A binder for this site faces a mixed chemical problem: greasy side chains on the target's strands lie among charged and polar groups that are costly to bury without a partner. The target is a euryarchaeal tRNA(Phe) 7-((3-amino-3-carboxypropyl)-4-demethylwyosine(37)-N(4))-methyltransferase, possibly just one domain of it. All structures and binding effects here come from computation, not experiment.

Target: MFEKRKEAVMFKLAEAINENKVDPEILETLKLINSKKKYYTTSSCAGRIVLIWMPELGDKKGSVFLGKWHRKIKYEELTESLRFRDSGVVFLISQSPIIHVASYDLKSAIEIRDLAFSCGFKNSGIKSISNKIIVEILSTERIDVPLGERELLVNEEYLRFLVKYANKALEKSRKKLEKLNKKLKESL

Starting 63-residue minibinder: DEDAVFNSLSDEEKQIVRDYFGYIENESAEAKSDLNYALEEYKKSGSDSLNDLFWYLTFYYGV

Predicted starting complex, target first:
Amino acid sequence: MFEKRKEAVMFKLAEAINENKVDPEILETLKLINSKKKYYTTSSCAGRIVLIWMPELGDKKGSVFLGKWHRKIKYEELTESLRFRDSGVVFLISQSPIIHVASYDLKSAIEIRDLAFSCGFKNSGIKSISNKIIVEILSTERIDVPLGERELLVNEEYLRFLVKYANKALEKSRKKLEKLNKKLKESL
Amino acid sequence: DEDAVFNSLSDEEKQIVRDYFGYIENESAEAKSDLNYALEEYKKSGSDSLNDLFWYLTFYYGV
């Protein structure tokens, strides 16, 4: 029962917004999607910059977050959070925005997926068709850069560049959200 | 019990997980182990935010 599910989720979303538990940069996108009869949003993230220690390359199990930011960061915020251990690798990661959208039917799911594709969300897809038809709207921007083992292995100039580049990647993905918002106002 | 962390979730939290995977029951033993790790890290964080749960799922499984 799509309409009842939507009503319940909208109530919970309103609570989460009121409690500042939803990234502000994605709020307009959520509003526009939820204004459409054929859709509602179930989960979202506007993107993150993450500093993380991993015990082993490419394996997040056993990792320890050194910093998590839902916004652009300053160089000093990164360096103040930077800590190395006797083993493992420290990574700087920048993640793209992601939105999960429940669709009324498969046709509607394909329509919003294709709209997202046209806005640069080229990793988007239909995630599930079982209990709910879930579309994952996902962009392509990502940074996943090792900074060192036991000690920082990049110089200050390069680390400052990485901070700028991570911030720029986050900004570019936010501009893709703006393009998506414009298209949502015009169609669907 | 491989489902213990999942079964401890609220109904809303369970729904976020089911939406992410679709068919949890059909996931491989390896995938279920990775899910349990993500859920344990979420629980350890002390957060009660559904967006944070979603973030942990995307971070450990997604992109």
């Amino acid at each position: 029962m799509f309409e009842k599910r939507k009503e319940a989720v909208m109530f919970k979303l309103a609570e989460a917004i009121n409690e500042n538990k939803v990234d502000p940069e994605i709020l307009e996108t959520l509003k526009l999607i939820n204004s459409k009869k054929k859709y509602y949003t179930t989960s979202s993230c506007a993107g993150r910059i993450v500093l993380i220690w991993m015990p082993e390359l490419g394996d997040k199990k056993g990792s320890v977050f050194l910093g998590k930011w839902h916004r652009k960061i300053k160089y000093e915020e990164l360096t103040e959070s930077l800590r190395f251990r006797d083993s493992g690798v420290v990574f700087l990661i920048s993640q793209s925005p992601i939105i999960h959208v429940a669709s009324y039917d498969l046709k509607s799911a394909i329509e919003i997926r294709d709209l997202a594709f046209s806005c640069g969300f080229k990793n988007s897809g239909i995630k599930s068709i079982s209990n709910k038809i879930i579309v994952e709207i996902l962009s392509t921007e990502r940074i996943d850069v090792p900074l060192g083992e036991r000690e920082l292995l990049v110089n200050e100039e390069y680390l400052r560049f990485l901070v700028k580049y991570a911030n720029k990647a986050l900004e570019k993905s936010r501009k893709k959200l703006e393009k998506l918002n414009k298209k949502l106002k015009e169609s669907l | 019990d491989e489902d213990a962390v999942f079964n401890s979730l609220s109904d809303e939290e369970k729904q976020i997980v089911r939406d992410y995977f679709g068919y949890i029951e059909n996931e491989s033993a390896e995938a279920k182990s990775d899910l349990n790790y993500a859920l344990e890290e979420y629980k350890k964080s002390g957060s009660d935010s559904l967006n944070d749960l979603f973030w942990y799922l995307t971070f450990y499984y997604g992109v």

Substitutions are always in the binder, and each mutant is compared with the parent sequence, the best design so far. The starting design has no reliable bound position.

Does D48E/F54Y improve on the parent sequence? No, predicted binding declines. A loop acid lengthens and a helix 4 ring gains a hydroxyl. Neither design docks reliably, so contacts cannot say why.

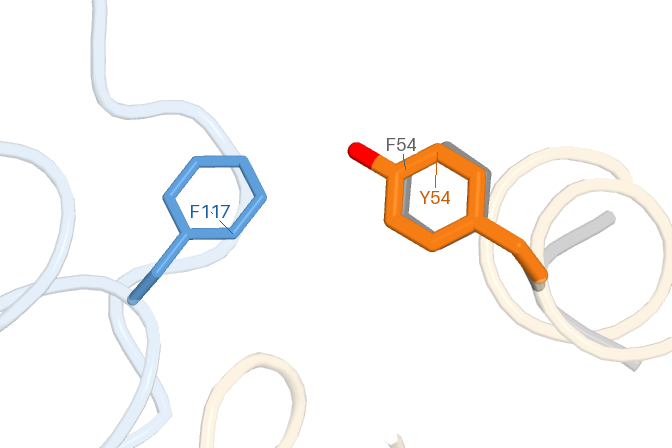
F54Y near target Phe117, with the old side chain overlaid in gray, the new one in orange and the target in blue. Here and below, any dashes link polar atoms that lie close in one sampled model; the text goes by what most predictions agree on, which may be fewer bonds.

Is predicted binding lower or higher after Y60A? Lower. Cutting this helix 4 ring back to a methyl removes potential packing surface, though there is no dependable pose to confirm that explanation.

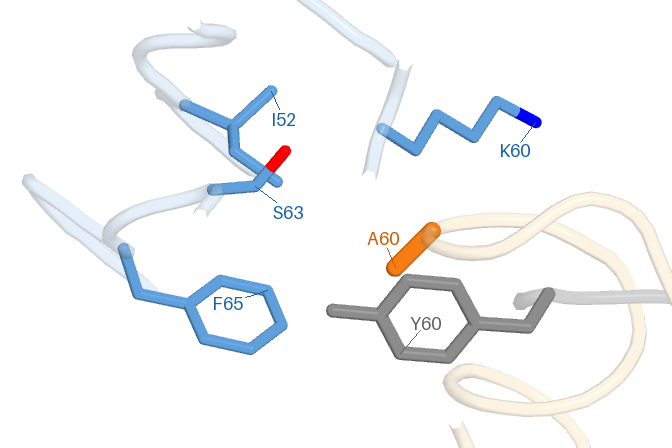
Y60A with target Ile52, Lys60, Ser63 and Phe65.

Should Y20F/F54H go into affinity maturation? No; it is predicted to undermine binding. Helix 2 loses a hydroxyl and helix 4 takes a smaller, more polar ring. Docking remains uncertain.

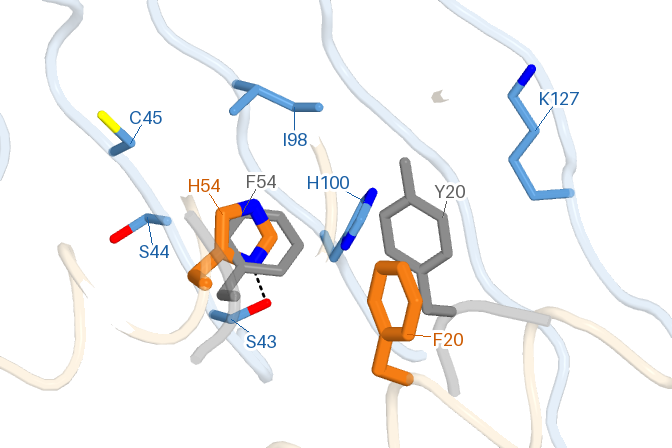
Y20F/F54H with target Cys45, Ile98, His100 and Lys127.

In which direction does F54L/Y60F push binding? Downward, by prediction. Helix 4 gives up one aromatic ring and the hydroxyl of another, and no trustworthy contacts tell the two effects apart.

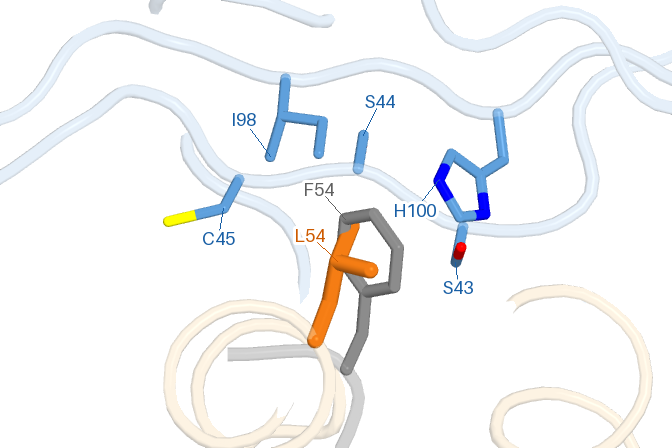
F54L with target Ser43, Ser44, Cys45, Ile98 and His100.

Does S49A/W55F bind better than the parent sequence? No, computed binding falls. The loop hydroxyl and the helix 4 indole NH, both potential hydrogen-bond donors, disappear, and the binder remains unplaced.

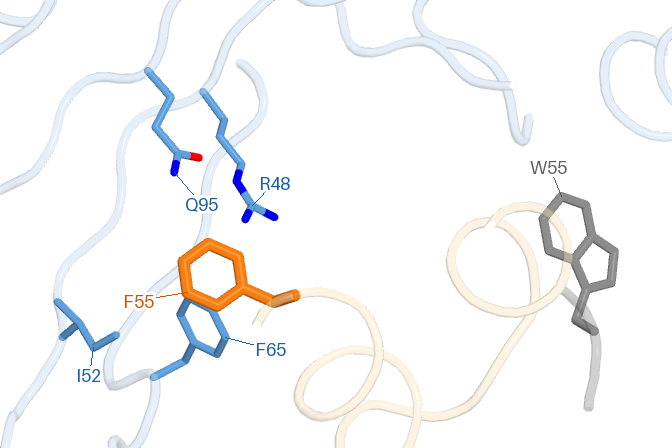
W55F with target Arg48, Ile52, Phe65 and Gln95.

Does D52Q/F54L leave binding lower or higher? Lower, in the model. Helix 4 loses a negative charge and a ring, again without a settled pose. All the mutants replacing Phe54 have fared worse, but each carries another substitution.

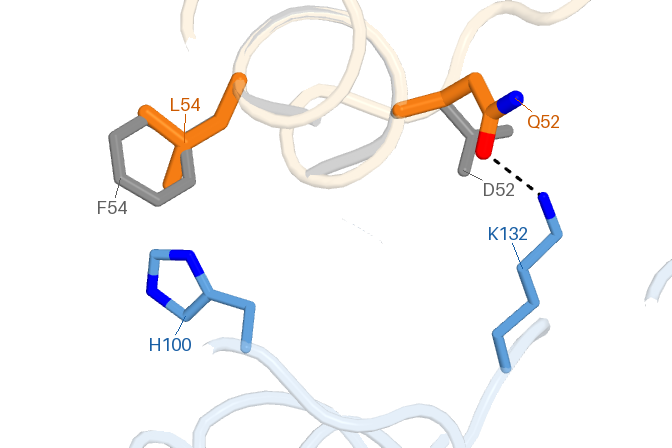
D52Q/F54L with target His100 and Lys132.

Is Q15K/W55I/Y60P worth taking into maturation? No; it is expected to weaken binding. Helix 2 gains a positive charge while helix 4 loses two aromatics. Proline may also disturb that helix's end, but no reliable complex shows it.

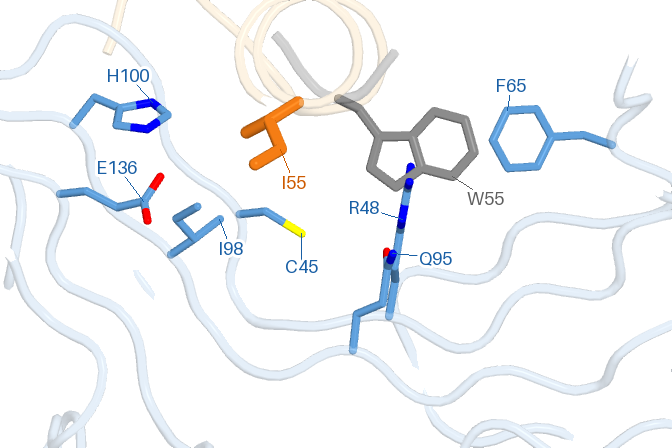
W55I with target Cys45, Arg48, Phe65 and Gln95.

Which way does Y20M/F59I move binding? Downward, as computed. Rings in helices 2 and 4 become nonaromatic side chains, with no credible interface to explain the loss. The starting design remains the parent sequence.

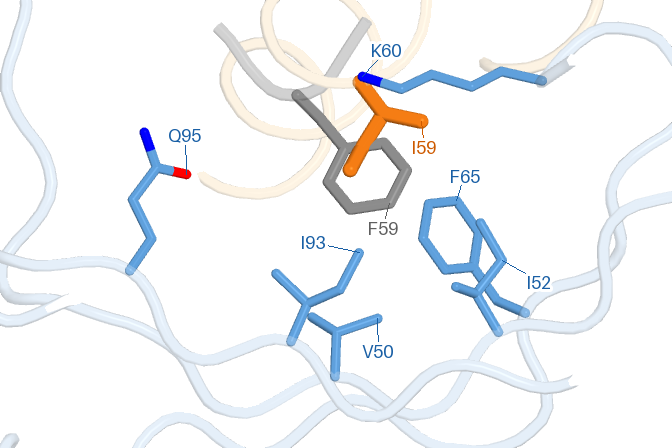
F59I with target Ile52, Lys60, Phe65, Ile93 and Gln95.

Does L35I/E41Q/N51S improve on the parent sequence? Yes, predicted binding improves, and the binder now docks reliably. Its Ser51, early in helix 4, hydrogen-bonds to the backbone of target Asp23 and Ser44, packs against Asp23 and Cys45, and makes a backbone-to-backbone bond with Lys21. A short hydroxyl side chain plausibly fits this close approach better than asparagine. Binder Ile35 and Gln41, in helix 3, make no lasting target contact, although they cannot be ruled out as contributors. All three substitutions are kept.

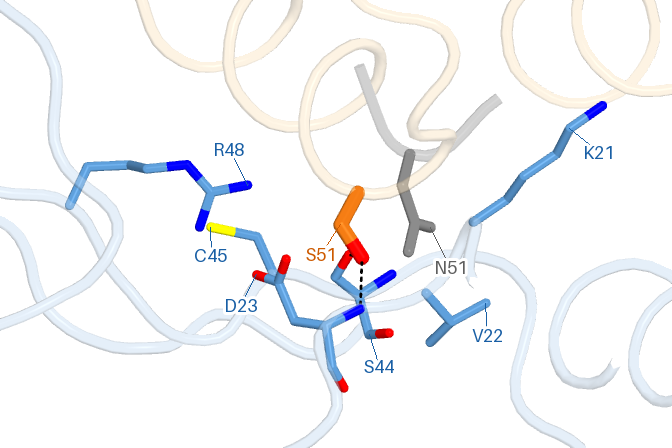
N51S with target Lys21, Asp23, Ser44 and Cys45.

Is modelled binding lower or higher after Y23R/V63R? Higher. Binder position 23, in helix 2, has no persistent contact either way. At the C-terminus, Val63 only grazes target Arg142, whereas Arg63 forms a salt bridge with Glu136 and a backbone hydrogen bond to Lys60. These may outweigh its closeness to the target's positive Lys127. This mutant becomes the parent sequence.

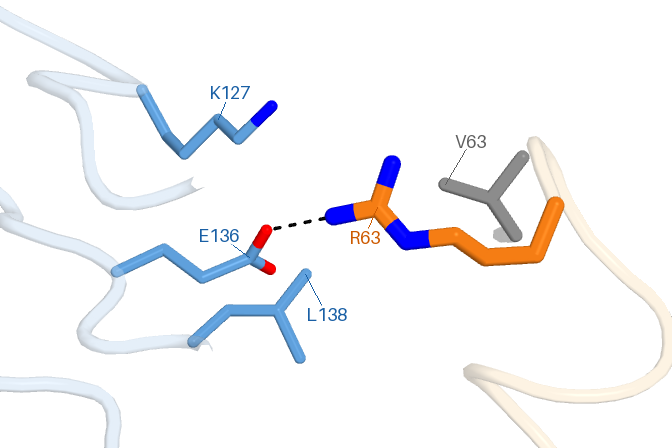
V63R with target Lys127, Glu136 and Leu138.

Should D34E/D52G go into maturation? No; predicted binding drops sharply, and reliable docking is lost. In the parent sequence, Asp34 in helix 3 pairs with target Lys61, and Asp52 in helix 4 with Arg48 and Lys68. Glutamate preserves the first charge, but glycine deletes the second and tends to loosen helices. D52G is therefore the likelier cause, though it is not tested alone.

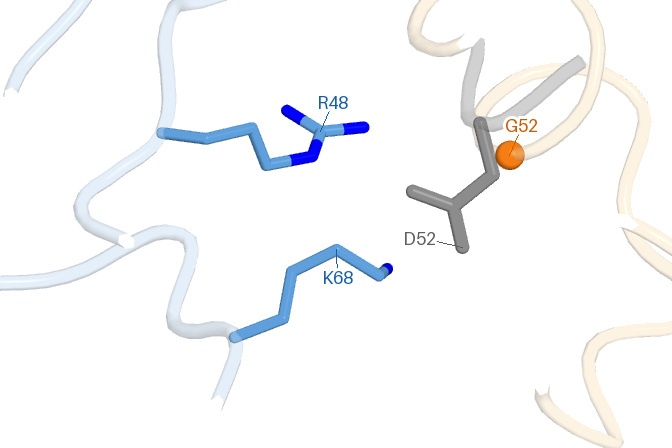
D52G with target Arg48 and Lys68.

In which direction does I16H/Y37L push binding? Downward, in the prediction. Binder position 16, in helix 2, brushes target Thr42 and Ser43 either way. Tyr37, in helix 3, packs on target Lys61 and Gly62 and hydrogen-bonds to the Gly62 and Ser63 backbone; leucine retains only the Lys61 packing. Binder Ser33 and Asp34 also lose Lys61, and Asp19 loses Thr42. Gln41 gains contacts with target Ser63 and Phe65, apparently too little to offset the weakened hold on this loop.

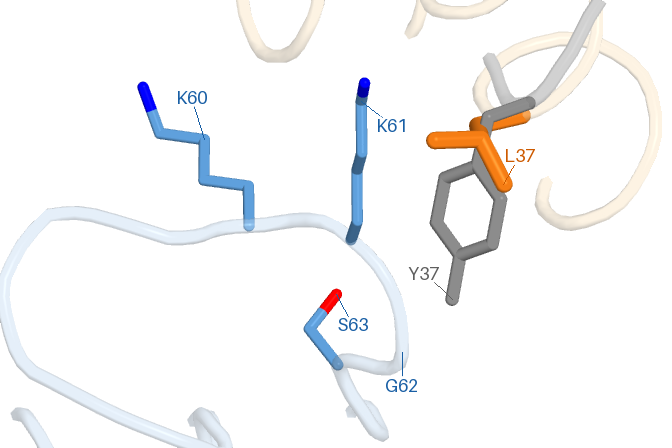
Y37L with target Lys60, Lys61, Gly62 and Ser63.

Does I16V/Y60F bind better than the parent sequence? Yes, computed binding improves. Binder Val16 now skims only target Ser43. Phe60 keeps tyrosine's packing on target Lys60 and Phe65 but drops its hydrogen bond to Ser63, while binder Gln41 gains packing on Phe65. These small shifts do not clearly explain the gain. Y60F fared worse alongside F54L earlier, so its partners or background seem to matter. Both substitutions are carried forward.

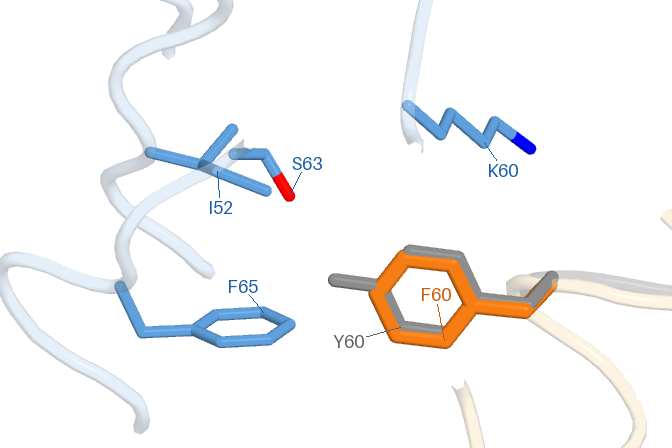
Y60F with target Ile52, Lys60, Ser63 and Phe65.

Is binding lower or higher after L50D/S51T/F59E? Far lower by prediction, with no dependable pose. Three helix 4 contacts are altered together. Binder Leu50 packs on target Lys21, Ser51 sits against the target backbone, and Phe59 packs among target Ile52, Lys60, Phe65, Ile93 and Gln95. Burying a carboxylate in that largely greasy patch is probably costly, and threonine's extra methyl may crowd the serine site.

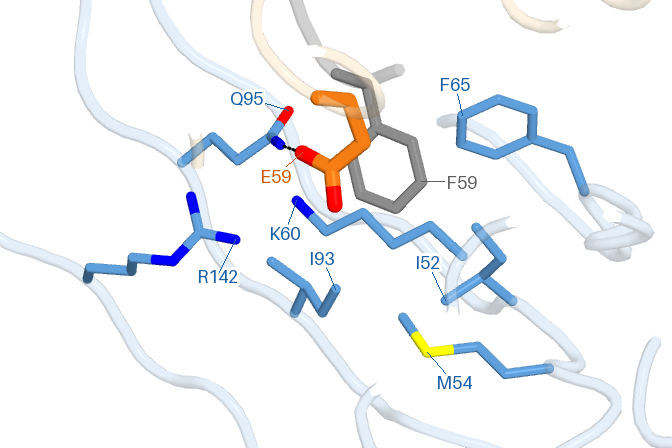
F59E with target Ile52, Met54, Lys60, Phe65, Ile93 and Gln95.

Should R23F go into maturation? Yes; it is predicted to boost binding. Where arginine makes no lasting contact, binder Phe23 packs on target His100, Lys127, Ile134 and Glu136. Nearby, binder Glu25 gains hydrogen bonds to target Ser128 and Ser130, although Asp19 loses its packing on Thr42. The original tyrosine makes no steady contact either, suggesting that this patch prefers a ring without a polar tip. This single substitution earns the credit and joins the parent sequence.

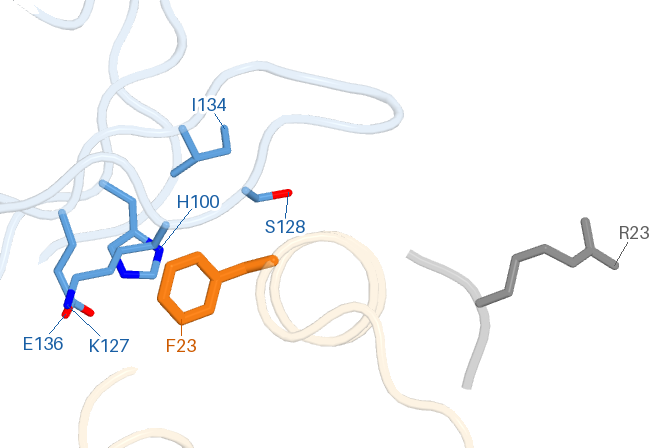
R23F with target His100, Lys127, Ser128, Ile134 and Glu136.

Which way does F23H/F60N move binding? Steeply downward in the model, and the binder no longer docks reliably. Binder Phe23 covers the patch around target Ile134, and Phe60 lies on target Lys60 and Phe65. Smaller, polar replacements probably weaken both packing sites, though their shares cannot be separated.

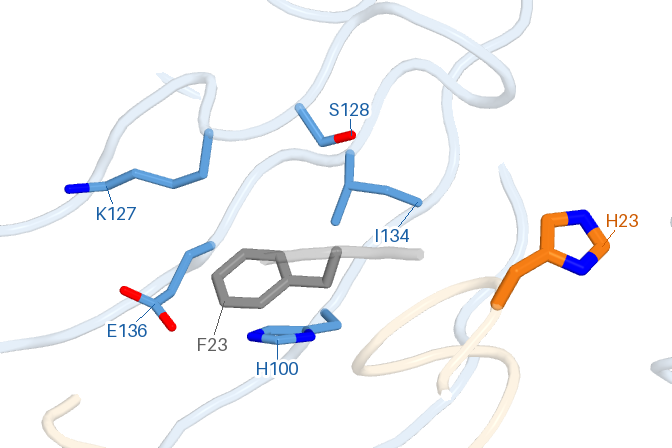
F23H with target His100, Lys127, Ser128, Ile134 and Glu136.

The best design is the R23F mutant, predicted to bind far better than the start and with a confidently modelled interface. Relative to the start, it carries I16V/Y23F/L35I/E41Q/N51S/Y60F/V63R.

Final sequence: DEDAVFNSLSDEEKQVVRDYFGFIENESAEAKSDINYALEQYKKSGSDSLSDLFWYLTFFYGR

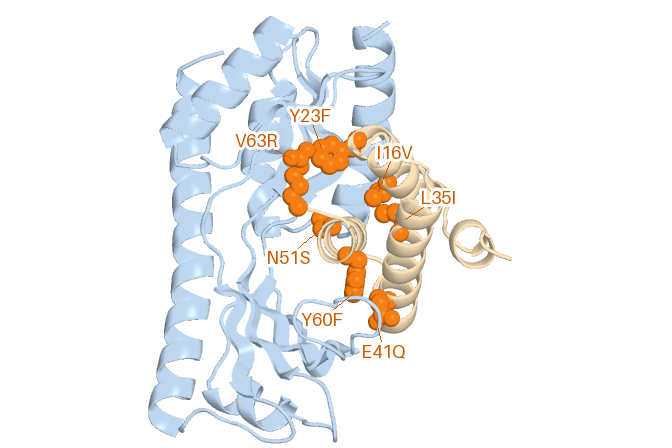
The final complex, with the target pale blue, the binder pale orange and side chains that differ from the start as orange spheres.

The predictions favor an aromatic face on binder helix 4: Phe54 against target Cys45, Ile98 and His100; Trp55 against Arg48, Val50 and Phe65, with a hydrogen bond to Gln95; Phe59 against Ile52 and Ile93; and Tyr56 and Phe60 against Phe65. On helix 2, they favor phenylalanine at position 23, beside target Ile134.

Around this core, the model favors Leu50 and a small Ser51 against the target's Lys21–Asp23 loop, an acid at binder position 52 for target Arg48 and Lys68, and binder Asp34 and Tyr37 on the Lys61 loop. Binder Glu25 supplies hydrogen bonds to target Ser128 and Ser130. The case for binder Arg63 is less secure, since its salt bridge is absent from the final complex while it stays close to target Lys127.

The predictions disfavor shrinking the interface rings, putting polar or charged groups at binder positions 23, 59 and 60, and removing the acid at 52. Most of these warnings rest on combined substitutions, so they are firmer as a pattern than for any one residue.